The binder covered a mostly helical surface of a MarR-family transcriptional regulator from Fulvivirgaceae, a mix of hydrophobic patches and charged side chains. Every structure and binding effect here was computed rather than measured, and could be mistaken.

Target sequence: MLYSIRDVYRIKNIDIEPNWHFVFLILKDHKTRTMSEMAEAFQLSQPAVVKIINKMKKRGYIDIVQDGHDNRKRQLRLSKKAVDLLPMFETIWSAGQLSIRQMLQDNEQFLAELESLEQQLQHKSFNERILTNLKCQEK

Starting binder, an 88-residue minibinder: SEKKKKVLQKFIAEQLQLLLQIEDYFKENPNMSEEEALIIVLLFVAKEVSNAKKVGKENGISKEIVIEQIYNFIMLALDPLKQFEESQ

Here is the predicted structure of the unmutated complex.
Amino acid sequence: MLYSIRDVYRIKNIDIEPNWHFVFLILKDHKTRTMSEMAEAFQLSQPAVVKIINKMKKRGYIDIVQDGHDNRKRQLRLSKKAVDLLPMFETIWSAGQLSIRQMLQDNEQFLAELESLEQQLQHKSFNERILTNLKCQEK
Amino acid sequence: SEKKKKVLQKFIAEQLQLLLQIEDYFKENPNMSEEEALIIVLLFVAKEVSNAKKVGKENGISKEIVIEQIYNFIMLALDPLKQFEESQ
Repeated sequence: MLYSIRDVYRIKNIDIEPNWHFVFLILKDHKTRTMSEMAEAFQLSQPAVVKIINKMKKRGYIDIVQDGHDNRKRQLRLSKKAVDLLPMFETIWSAGQLSIRQMLQDNEQFLAELESLEQQLQHKSFNERILTNLKCQEK
Repeated sequence: SEKKKKVLQKFIAEQLQLLLQIEDYFKENPNMSEEEALIIVLLFVAKEVSNAKKVGKENGISKEIVIEQIYNFIMLALDPLKQFEESQ
């Protein structure tokens, strides 16, 4: 069954990865950013962000402008290719979000039940619940 | 507005972090069944629902925008699940 936005990319012969979505969203204001600023924006380690950015650069979606020999001053921006294709990507992303809404029938109760599950796990973990219930069974 | 843009960046950061955590979880647990992998993704979705509602409440963001962010995350979280399925 085809159910990931990656399947849509494959059908349309589009060579982006789904989690690049967030990098496009940060850089679409057309301001340049350093790698450190990108890592701060995502609250991720620099190595994690570098891995994503390097893949995007290799496929021609990001330009990196190095100011002399100091890598700390490297500026990131969307390439012309990325800017030209971004409207098509945004159309696909909108269709994907709408498809999720349709599949879930805009069911807010489903989301509320997921929130309740998370709250229960935060209150008392599954392991703690098992240990408590084992003690009750010993009686 | 700059406030709305700053809040949207919080949603973006949280969602990417969670997606990378799902990917790492599957790398560390490659022998799970596909059903178990779906349950893991659902638990991360539950975490995002809670996080997104908290961010929205703290920043006065409409319920409609919060729900849009949650659906955006679900759309993207299906990809680690698909990739796990393909690796089986």

Each design was built on the incumbent, the best binder so far, and its mutations were kept only if it was predicted to do better. Mutated positions and numbered helices always belong to the binder.

## Design 1: position 67

I67->V shortened a helix 3 residue that rested on target E108 and L111. Versus the incumbent, it was predicted to bind about equally well. Valine still reached target L111, suggesting that packing on E108 added little.

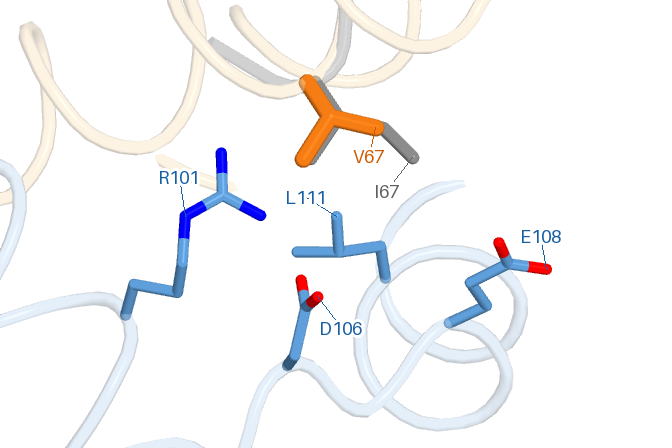
I67->V near target E108 and L111, with the old side chain gray, the new one orange and target residues blue. These views use one predicted model apiece and draw its polar contacts as dashes; only those that persist from model to model count as bonds in the text.

## Design 2: position 82

K82->M replaced a helix 3 lysine that hydrogen-bonded to the backbone of target M1, lay against Y3 and S4, and paired with D7. With it in place, predicted binding stayed level. Methionine packed along target Y3, S4, R6 and D7, perhaps offsetting the lost polar bonds.

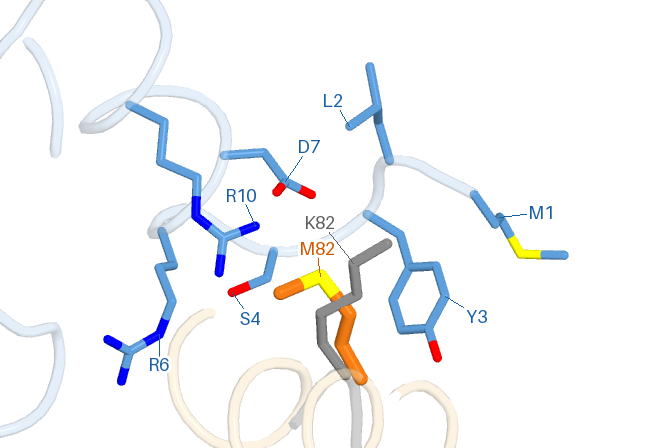
K82->M beside target M1, Y3, S4, R6 and D7.

## Design 3: positions 16, 47, 75, 86

In L16->V+K47->N+M75->I+E86->Y, the old residues touched, respectively, target F22, F42, L44 and I52; E118; I5, W93 and G96; and R10. The prediction: a far worse binder. V16 fell short of target I52, I75 traded W93 for I100, N47 barely reached E118, and Y86 lost the salt bridge. Thinner packing may explain this, though no mutation was isolated.

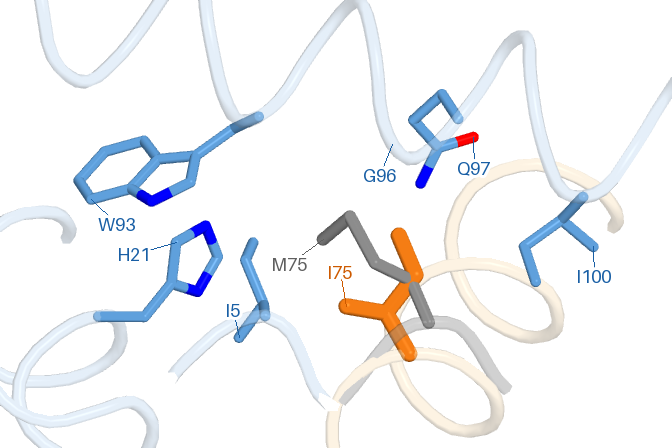
M75->I among target I5, W93, G96 and I100.

## Design 4: position 68

E68->D shortened a helix 3 residue that packed against target Q97 and made a backbone hydrogen bond with it. Against the target, this form was predicted to perform on a par with the incumbent. Aspartate only grazed target Q97, so that contact seemed dispensable.

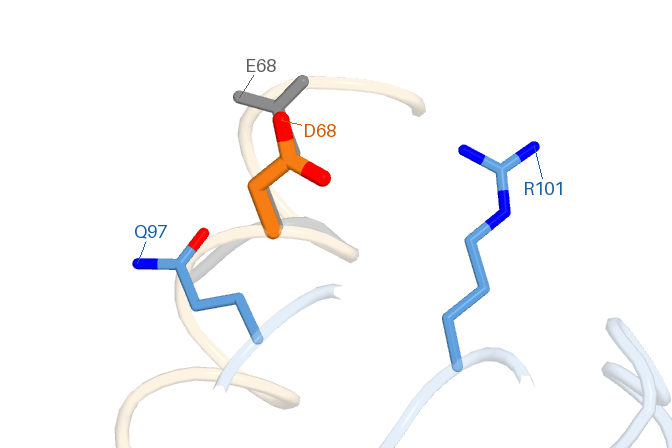
E68->D near target Q97 and R101.

## Design 5: positions 16, 72, 83, 86

L16->E+N72->G+Q83->Y+E86->I changed the leucine beside target F22 and F42, an asparagine with little contact, and the partners of target R6 and R10. The computation made this likely a large setback. No reliable bound arrangement emerged, so new contacts could not be read. A charge in a hydrophobic patch and a helix-loosening glycine were both plausible causes.

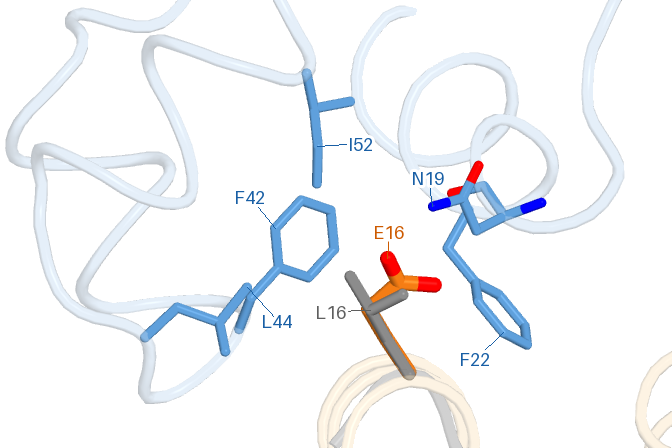
L16->E with target F22, F42, L44 and I52.

## Design 6: positions 20, 50, 83, 85

L20->I+S50->K+Q83->H+E85->Q altered residues touching target L44, E118, R6 and Y3, respectively. Versus the incumbent, it was predicted to bind far worse. I20 kept its contact and K50 added target Q119, but H83 and Q85 lost their hydrogen bonds. Binder L16 and V49 also lost some hydrophobic packing, so the damage may have been shared.

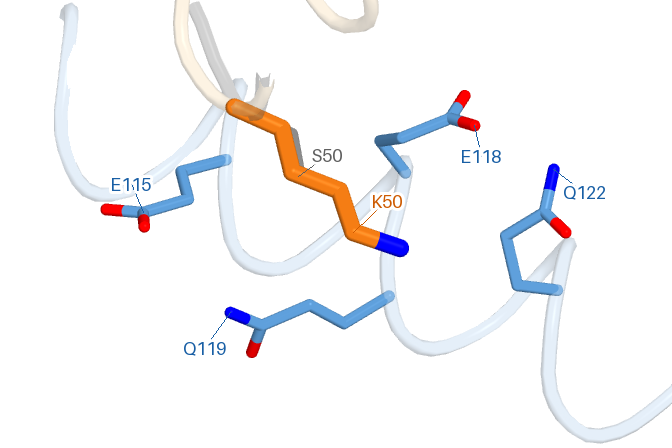
S50->K near target E118 and Q119.

## Design 7: positions 46, 50, 53, 68

A46->Y+S50->A+K53->R+E68->A changed residues facing target L114, E118, E115 and Q97, respectively. With these in place, predicted binding fell. R53 kept its salt bridge, while both alanines made little contact. Y46 reached target L117, E118 and L121, but binder V49 left target L111 and E115, as though the bulky ring had displaced helix 2.

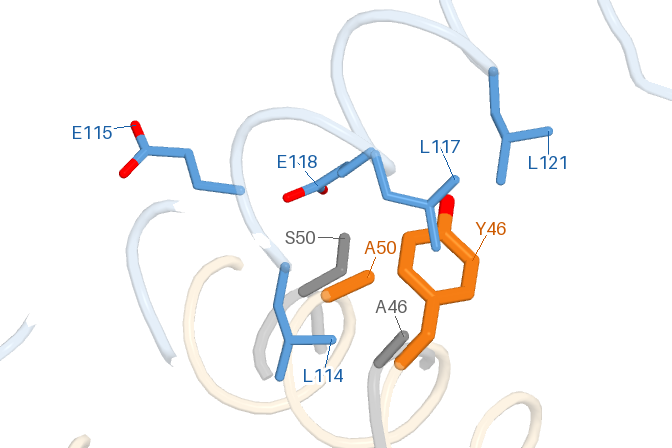
A46->Y+S50->A along target L114, L117, E118 and L121.

## Design 8: positions 43, 63, 76, 85

Before L43->I+K63->L+L76->D+E85->Q, L43 barely met the target, K63 paired with target E108, L76 packed on P18, H21 and F22, and E85 bonded to Y3. The prediction: a worse binder. I43 reached target L121 and Q85 kept its bond, but L63 lost the salt bridge. D76 hydrogen-bonded to target H21 and left P18; a charge among these rings may have been costly.

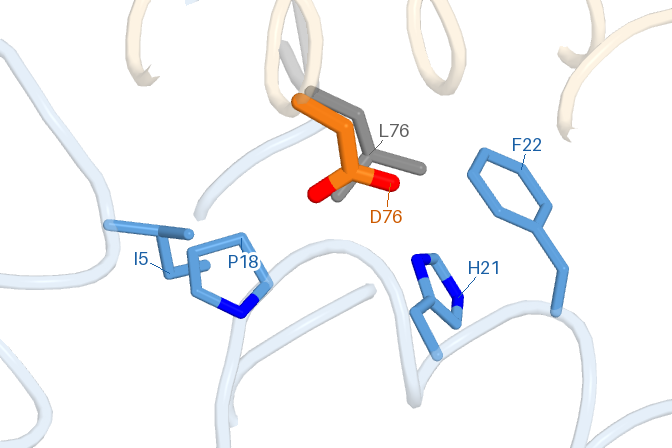
L76->D beside target P18, H21 and F22.

## Design 9: position 78

L78->G removed a helix 3 side chain lying against target Y3. The resulting form was predicted to perform on a par with the incumbent. Glycine only brushed target Y3 and S4, implying that the leucine had contributed little.

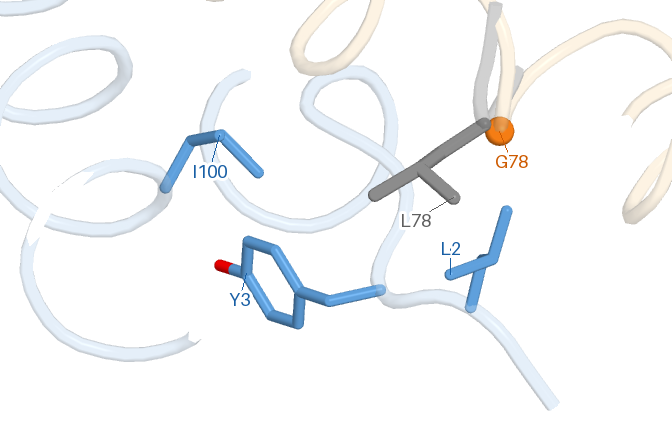
L78->G near target L2, Y3 and I100.

## Design 10: positions 16, 23, 74, 79

L16->I+E23->R+I74->L+D79->Y changed the leucine in the target's F22 patch, a glutamate grazing N19, an isoleucine on I100, and an aspartate bonded to S4 and R6. By prediction, it was likely a large setback. L74 kept its contact and R23 found no steady partner. I16 missed target I52, and Y79 packed without the hydrogen bond or salt bridge; either loss could have mattered.

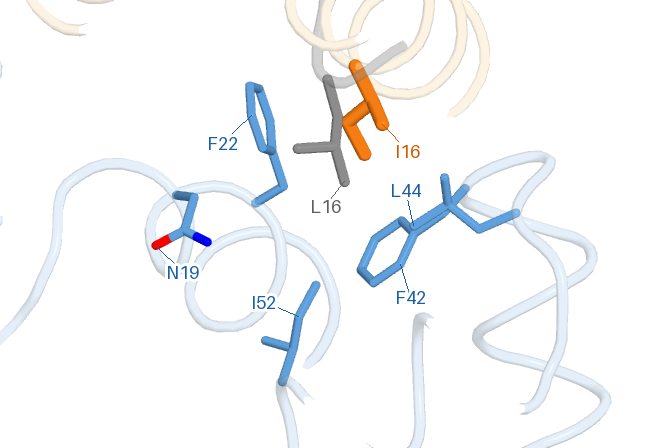
L16->I among target F22, F42, L44 and I52.

## Design 11: positions 16, 47, 63, 82

L16->Q+K47->D+K63->P+K82->R replaced that same leucine and the lysines at target E118, E108 and D7. Versus the incumbent, it was predicted to bind far worse. R82 preserved the lysine's bonds, but Q16 lost target L44 and I52, D47 brought negative charge near E118, and P63 lost its salt bridge. Several penalties probably accumulated.

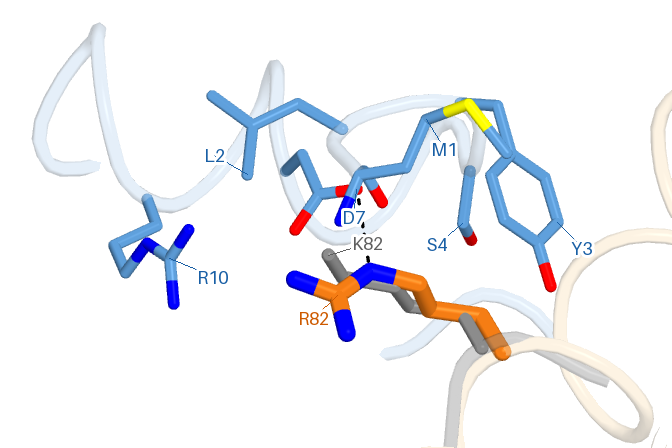
K82->R beside target M1, Y3, S4, D7 and R10.

## Design 12: positions 12, 14, 67, 75

Before I12->L+E14->T+I67->K+M75->F, I12 touched target F22, L25, I26 and F42, and E14 had no steady partner. I67 lay on target E108 and L111, and M75 on I5, W93 and G96. With these mutations in place, predicted binding rose, and all four entered the new incumbent.

L12 gave up target F42, and T14 remained uninvolved. K67 kept its packing and formed salt bridges with target D106 and E108, although binder K63 lost its own. F75 lay against target I5, G96 and I100. Charge pairing and aromatic packing were plausible gains, but neither was isolated.

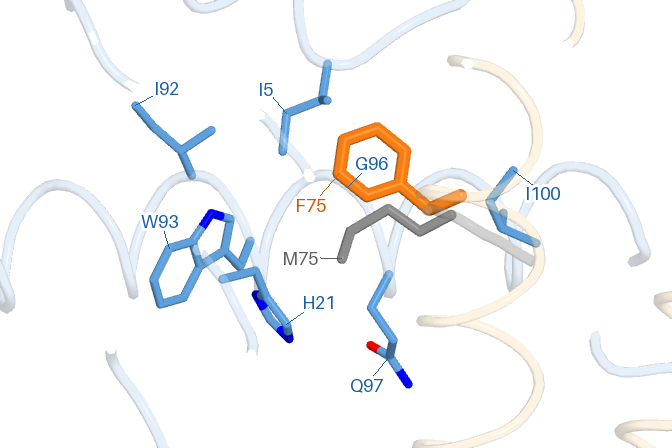
M75->F among target I5, W93, G96 and I100.

## Design 13: position 71

Y71->D replaced a helix 3 tyrosine that packed against target Q97, I100, R101, L104 and L111 and hydrogen-bonded to D106. The prediction: a far worse binder. Aspartate formed a salt bridge with target R101 but lost both leucines and the hydrogen bond. The ion pair apparently could not replace a ring filling this largely hydrophobic site.

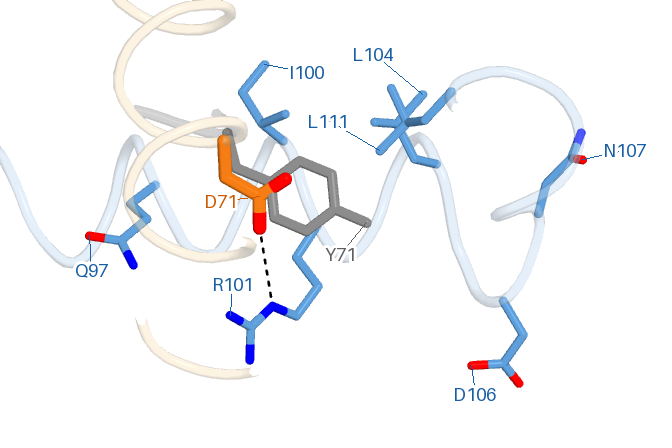
Y71->D with target I100, R101, L104, D106 and L111.

## Design 14: position 42

L42->Y enlarged a helix 2 residue resting on target L114. Against the target, it was predicted to perform about as well as the incumbent. Tyrosine also reached target L117, but lost contacts elsewhere, including binder I70 with target L111, may have cancelled the gain.

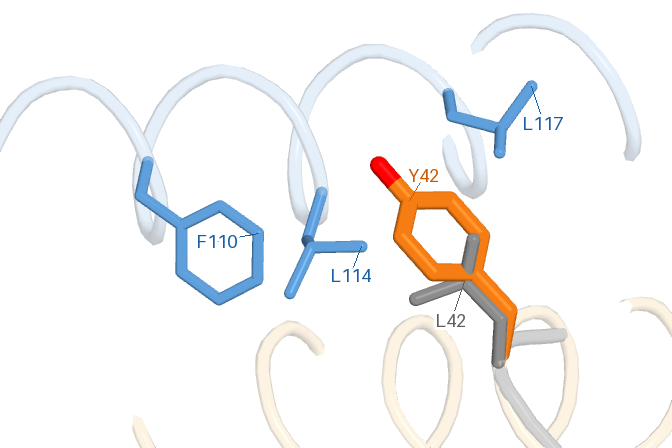
L42->Y near target L114 and L117.

## Design 15: positions 16, 17, 20, 78

L16->Q+Q17->E+L20->T+L78->I changed three helix 1 residues that shared target L44, plus the marginal L78. Binder L16 also touched target N19, F22, F42 and I52, and binder Q17 bonded to the F42 backbone. The computation made this likely a large setback. Q16 kept only target F22 and F42, E17 shifted to Q43, T20 barely met L44, and I78 stayed marginal. Uncovering target L44 probably contributed.

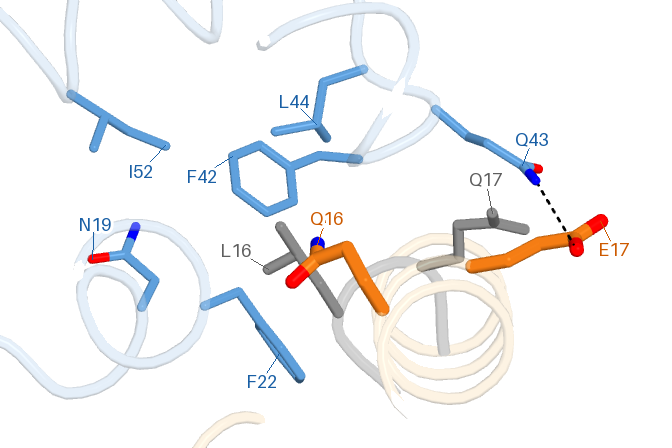
L16->Q+Q17->E near target F22, F42, Q43 and L44.

## Design 16: position 76

L76->F altered a helix 3 residue touching target I5, H21 and F22. Versus the incumbent, it was predicted to bind better, and it became the new incumbent. Phenylalanine kept those contacts and added target P18 and W93. Its broad ring probably filled this ring-lined pocket more completely.

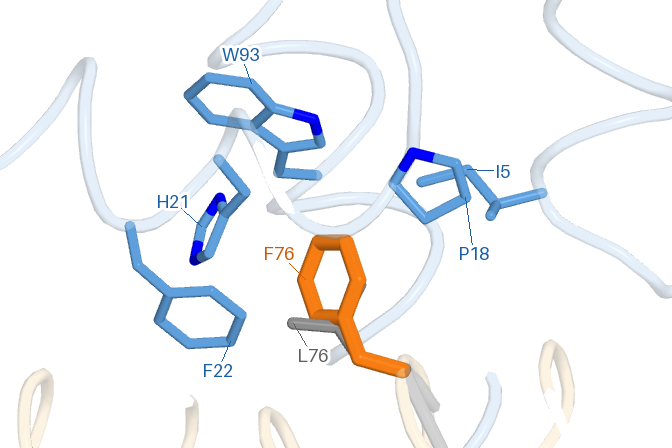
L76->F among target I5, P18, H21, F22 and W93.

## Design 17: position 13

A13->I enlarged a helix 1 residue sitting against target F42. With it in place, predicted binding fell. Isoleucine added target A41, but binder K5 lost its salt bridge with target D29. The branched side chain may have nudged helix 1 out of position.

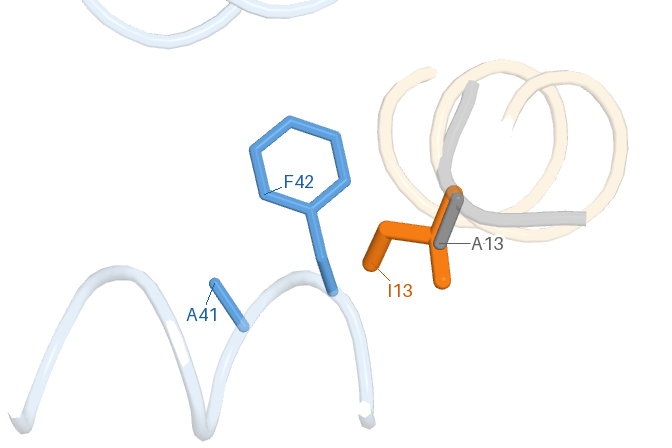
A13->I against target A41 and F42.

## The best design

Design 16 was best overall, carrying I12->L+E14->T+I67->K+M75->F+L76->F. It had a confidently modelled interface and was predicted to bind far better than the start.

Final binder: SEKKKKVLQKFLATQLQLLLQIEDYFKENPNMSEEEALIIVLLFVAKEVSNAKKVGKENGISKEIVKEQIYNFIFFALDPLKQFEESQ

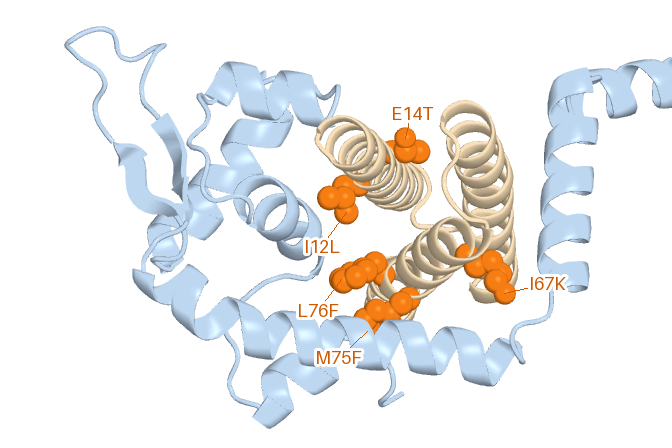
The final complex, with the target pale blue, the binder pale orange and side chains differing from the start as orange spheres.

## What this target wants

The predictions favored aromatic packing from helix 3. Single mutations supported binder Y71, against target I100, L104 and L111, and binder F76, against target P18, H21, F22 and W93. Binder F75 and K67, the latter paired with target D106 and E108, had support only within a group.

On helix 1, the predictions favored leucines at 16 and 20 covering the target's F22, F42 and L44 patch, and a small residue at 13. Every design replacing L16 fared far worse, though each carried other mutations. Binder positions 42, 68, 78 and 82 tolerated the single changes tried.

The predictions argued against acidic residues in the hydrophobic sites, clearly at binder position 71 and more tentatively at 16 and 76, and against added bulk at 13 and possibly 46.